# Mutating a minibinder against a Parcubacteria DUF6647 protein

The target is a DUF6647 domain-containing protein from the Parcubacteria group.

Target sequence, possibly a single domain: MTDLLILLMSWIISSISYPPPLASELPEVQFKTHVELRILICGNDIQCEKRDFGGAYDYKNNVIYLRDNWDIKRKEHHGVLVHELVHFLQYKNNKKFSCRAEMEREAYSLEEIWYAKNGIQSPNDPMFIQFFLMPWPCDIWL

Starting minibinder sequence: MSKSGKSKEEVKEILKEKIKNYNKEELEKVEEILIYQIDLASDKLSKEEIKEAKKDVRAFFKEEMEKK

The two are predicted to dock like this:
Amino acid sequence: MTDLLILLMSWIISSISYPPPLASELPEVQFKTHVELRILICGNDIQCEKRDFGGAYDYKNNVIYLRDNWDIKRKEHHGVLVHELVHFLQYKNNKKFSCRAEMEREAYSLEEIWYAKNGIQSPNDPMFIQFFLMPWPCDIWL
Amino acid sequence: MSKSGKSKEEVKEILKEKIKNYNKEELEKVEEILIYQIDLASDKLSKEEIKEAKKDVRAFFKEEMEKK
């Protein structure tokens, strides 16, 4: 696990402009069930509960949570770590965003670039990527 | 880096063009994606603003599904 986090962080830093972290600053990784992840991300929001989450980043404890079906032998699963490591960098550096949607767009964008550069078909729904990565203002629906 | 100047009505026209050939299942997926974006904006919005924004999205997709 630690070697993989170092490898992926090295790639992330070469790809976007964040200061490289010390290896000692990298998150701990823990595994959660589907239900545990939904509660961590959504609480009791029933619309949020319809989503299937692969991981989460807890900035208060510096922990990446992964689904219990996550498999280190599957390279397409490593993209979830790229996504959550971007969140680690965002919080560590106090990067300013207009809303959490902008934070997620940065993380998904880099995850998708990682799949493309590694010749991996993204496991994310292409319709989700198409519509979520549109550069909408945070207040577009108000 | 710069914010789009697009209005809600311009966004709805862009959406109509992108989804014009989608079936009901595909429309439901796009609807849920836009609801998710509203949830991610929620820290900046009142509960009432969130409810009204979601209602607007739901009404838009209800109309598009009725055309199918």

Nothing here has been measured at the bench: all structures and effects on binding are computed predictions.

## Round 1: L34→F

Q: L34, on the binder's second helix, rests against the target's W141. What happens when it becomes phenylalanine?

A: Predicted binding is stronger, and the mutation is kept. F34 holds on to W141 and also reaches the target's W136, so the larger ring probably fills the space beside these tryptophans better. Binder K8 also gains a hydrogen bond to the backbone of target L142.

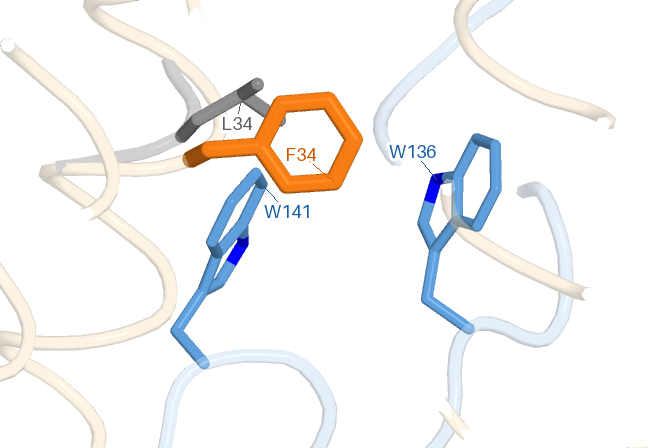
L34→F beside W136 and W141, with the old side chain gray, the new one orange and target residues blue. These views use one predicted model apiece and draw its polar contacts as dashes; the text goes by what most predictions agree on, which may be fewer bonds.

## Round 2: L40→D

Q: Further along helix 2, L40 lies against target R100, A101, E104 and F132, and its backbone hydrogen-bonds to that of R100. How does aspartate fare?

A: It brings a large predicted loss. D40 touches only R100, without the backbone bond. A short, charged side chain probably cannot replace leucine's nonpolar packing.

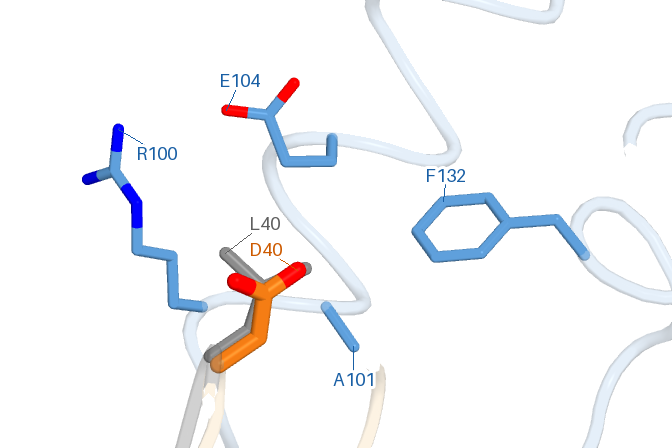
L40→D with target R100, A101, E104 and F132.

## Round 3: I33→W

Q: I33, on helix 2, meets the target's F128, F131 and F132. What does tryptophan do among these rings?

A: It scores far below the best design so far. W33 picks up target M127 but loses F132, suggesting that its shape fits this cluster poorly.

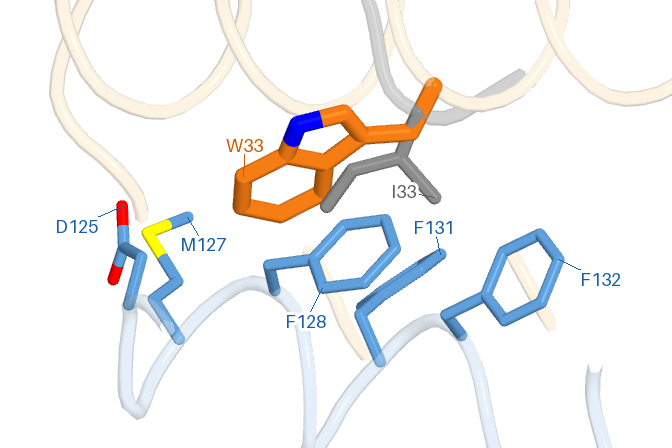
I33→W with target M127, F128, F131 and F132.

## Round 4: Y36→F, L40→M and L45→Y

Q: On helix 2, Y36 contacts target R51, F128 and F132, and L40 occupies its site by R100. The binder's loop residue L45 touches target L142. What if they become phenylalanine, methionine and tyrosine, respectively?

A: The calculation disfavors the combination. Each new residue keeps the old neighbors, though M40 lacks the backbone bond to R100. That may contribute, but no single mutation can be blamed.

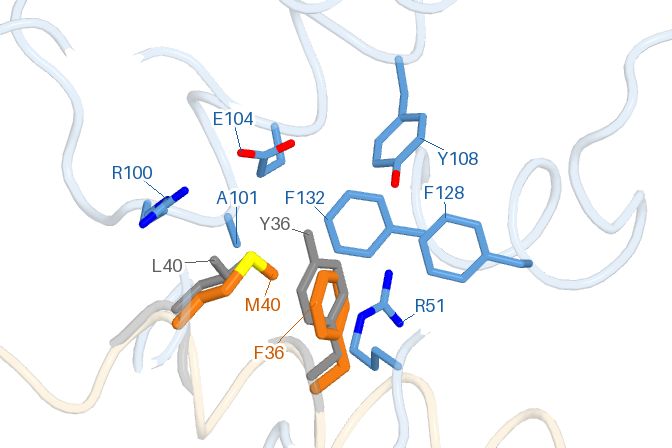
L40→M and Y36→F with target R51, R100, A101, E104, F128 and F132.

## Round 5: V30→L

Q: V30, on helix 2, nestles against target M127 and F131. What does leucine's extra carbon change?

A: Predicted affinity decreases sharply. L30 keeps F131 but loses M127, while binder K18, I19 and I33 lose target M134, F131 and F132, respectively. The longer side chain may push the surrounding surfaces apart.

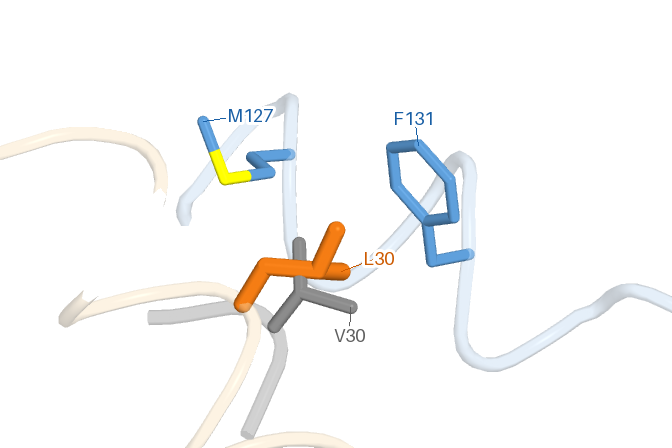
V30→L with target M127 and F131.

## Round 6: L40→Y, E49→L and A53→L

Q: Tyrosine replaces L40 beside target R100, A101, E104 and F132. On helix 3, leucines replace E49, which grazes target L142, and A53, which touches target W141. How does this set score?

A: Far below the best design so far. The binder's placement is too uncertain to read contacts from. Crowding at position 40 or 53 is plausible, but only a guess.

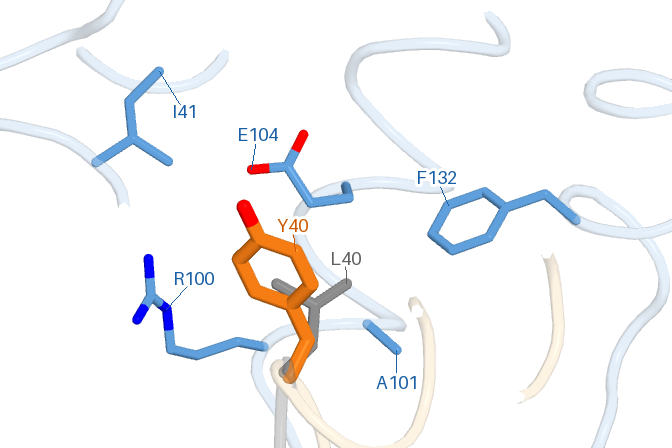
L40→Y with target I41, R100, A101, E104 and F132.

## Round 7: E10→Q, K18→Y and D56→E

Q: On helix 1, E10 has no lasting target contact and K18 touches target M134. On helix 3, D56 touches target W141. What comes of glutamine, tyrosine and glutamate in their places?

A: A predicted gain, and all three carry forward. Q10 still has no steady partner, Y18 meets M134, E56 meets W141, and binder Q37 gains contact with target A101. Tyrosine's ring may suit methionine and the longer glutamate may pack better, but their contributions cannot be separated.

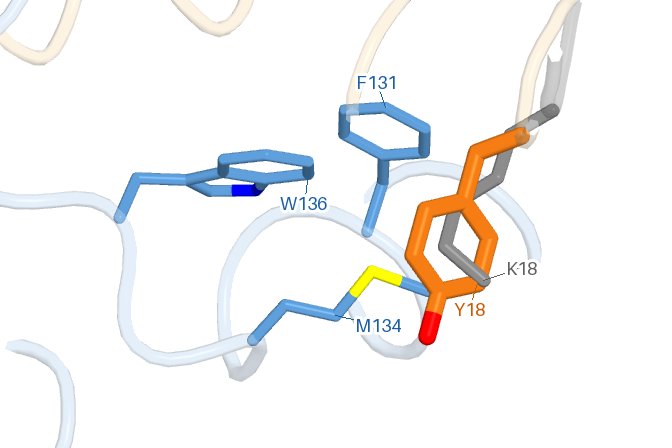
K18→Y with target F131, M134 and W136.

## Round 8: I33→L

Q: Binder I33 sits against target F128, F131 and F132. Does switching to its isomer, leucine, matter?

A: Predicted binding is weaker. L33 loses F132, as tryptophan did, so isoleucine's branching seems to help it span the cluster. Binder D39 also ends up near the like-charged target D45.

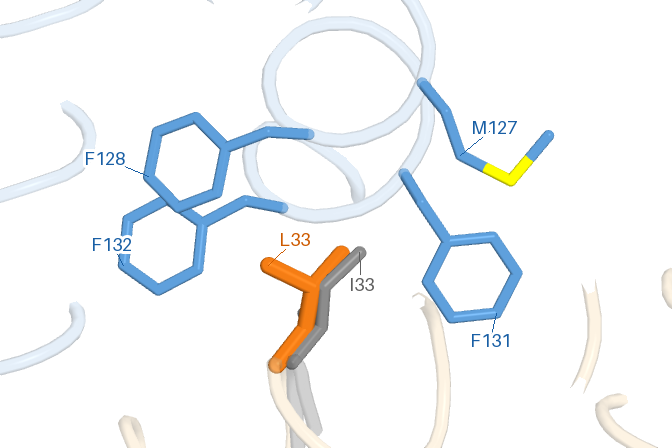
I33→L with target M127, F128, F131 and F132.

## Round 9: F60→I

Q: F60, on helix 3, leans on target W141. What is the effect of isoleucine here?

A: The calculation strongly disfavors it. I60 still touches W141, but binder Q37 trades its contact with target A101 and its hydrogen bond to the P137 backbone for contact with W136. The phenyl ring may both cover W141 and brace the nearby interface.

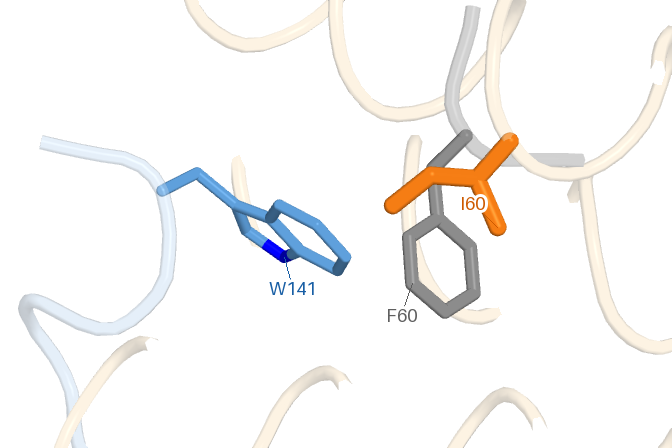
F60→I with target W141.

## Round 10: Y22→L

Q: Y22, in the loop between the binder's first two helices, touches target F131. How does leucine compare?

A: Predicted affinity increases, making this the best design so far. L22 contacts target M127 as well as F131. A compact, fully nonpolar side chain probably settles more easily onto this greasy patch.

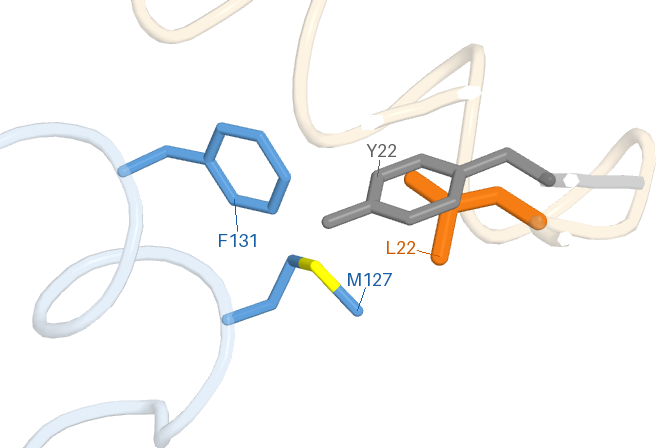
Y22→L with target M127 and F131.

## Round 11: L40→W

Q: Binder L40 is surrounded by target R100, A101, E104 and F132. What if tryptophan takes its place?

A: Predicted binding is much weaker. W40 touches target I41 and R100 but leaves A101, E104 and F132. The indole appears too bulky to sit where leucine does.

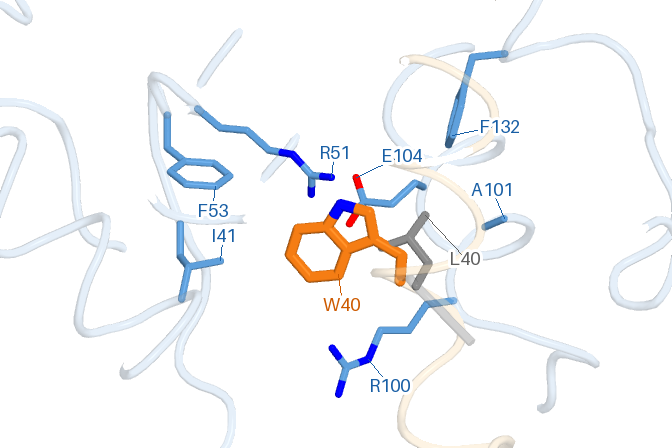
L40→W with target I41, R100, A101, E104 and F132.

## Round 12: Y36→D

Q: Binder Y36 lies against target R51, F128 and F132. How does aspartate do beside that arginine?

A: The predicted loss is large. D36 only brushes R51 and loses both phenylalanines. A broad ring seems to matter more here than an opposite charge.

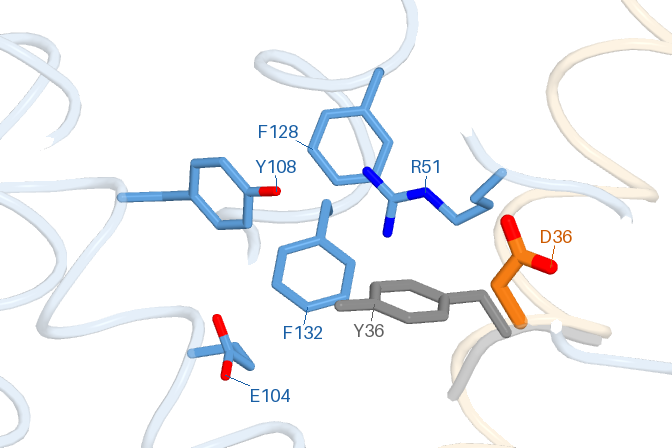
Y36→D with target R51, F128 and F132.

## Round 13: F60→L

Q: What happens when binder F60, next to target W141, becomes leucine?

A: The design scores far below the best so far. L60 retains W141, binder Q37 loses target A101, and binder L40 regains its backbone bond to target R100. Together with isoleucine's result, this suggests that position 60 needs the ring's size or flatness as well as its hydrophobicity.

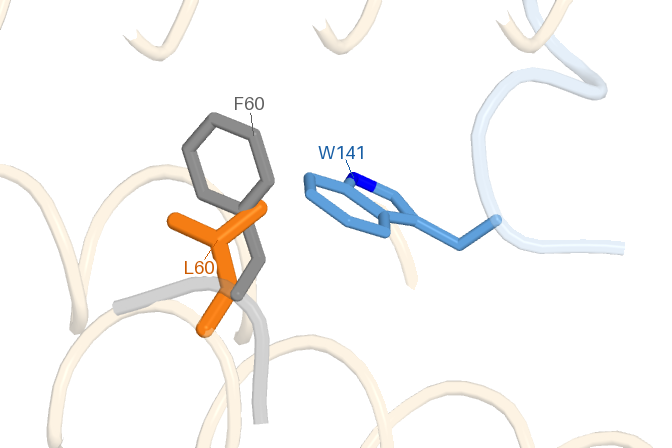
F60→L with target W141.

## Round 14: L40→Q

Q: Glutamine is polar but uncharged. How does it fare in place of binder L40, among target R100, A101, E104 and F132?

A: Predicted affinity decreases. Q40 hydrogen-bonds to R100 through both backbone and side chain, yet loses F132. The new bonds apparently do not repay the lost nonpolar contact.

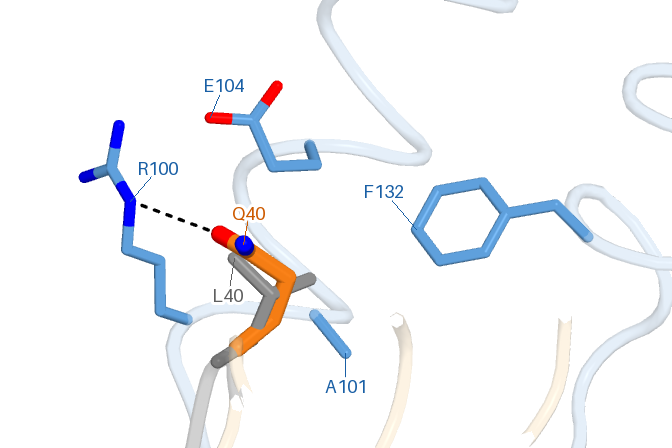
L40→Q with target R100, A101, E104 and F132.

## Round 15: F34→S, L40→E and E56→D

Q: Binder F34 touches target W136 and W141, L40 sits by target R100 and F132, and E56 touches W141. What follows when they become serine, glutamate and aspartate?

A: A large predicted loss. S34 loses W136, and D56 has no steady target contact. E40 forms a salt bridge with R100 and backbone bonds with R100 and A101, but loses F132 and lies near the target's negative E104. Lost packing and repulsion may both contribute.

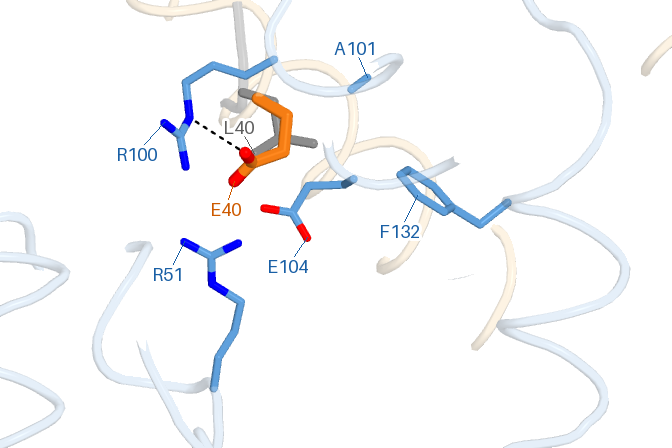
L40→E with target R100, A101, E104 and F132.

## Round 16: Y36→K, I38→L and A53→S

Q: Binder Y36 meets target R51, F128 and F132, while I38 on helix 2 and A53 on helix 3 touch target W141. What do lysine, leucine and serine bring?

A: Together they are strongly disfavored by the calculation. K36 keeps F128, loses F132 and puts a positive charge near R51. L38 and S53 still touch W141, and S53 hydrogen-bonds to its backbone. Losing the ring at 36 is a plausible cause given round 12, though it is not isolated here.

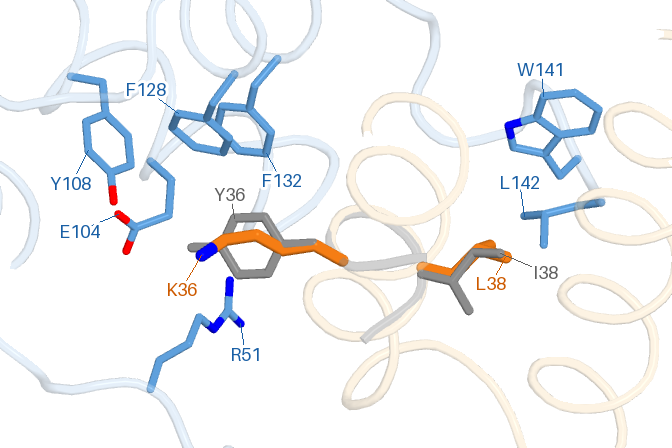
Y36→K and I38→L with target R51, F128, F132 and W141.

## What this target wants from a binder

The best design overall carries E10→Q, K18→Y, Y22→L, L34→F and D56→E, and its predicted binding is much stronger than the starting design's.

Final sequence: MSKSGKSKEQVKEILKEYIKNLNKEELEKVEEIFIYQIDLASDKLSKEEIKEAKKEVRAFFKEEMEKK

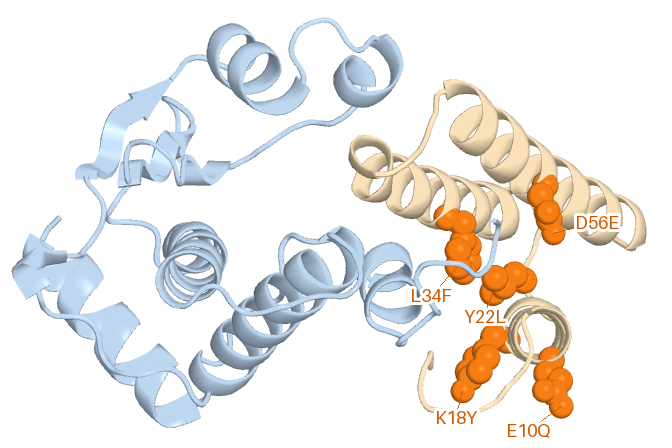
The final complex, with the target pale blue, the binder pale orange and side chains that differ from the start as orange spheres.

The predictions favor closely fitted nonpolar side chains in three areas. Around target W136 and W141, they prefer phenylalanine at binder positions 34 and 60 to smaller aliphatic residues. Along target M127, F128, F131 and F132, they favor compact aliphatic ones: the binder's L22, V30 and I33. Across target R51, R100 and F132, they favor a ring at binder position 36 and leucine at 40. Binder Q10, Y18 and E56 are supported only as a group.

The calculations argue against extra bulk at positions 30, 33 and 40, altered branching at 33, charge at 36 or 40, and removing the ring at 60. Every substitution that gives up its own contact with target F132 comes with a predicted loss, even when it adds hydrogen bonds or a salt bridge.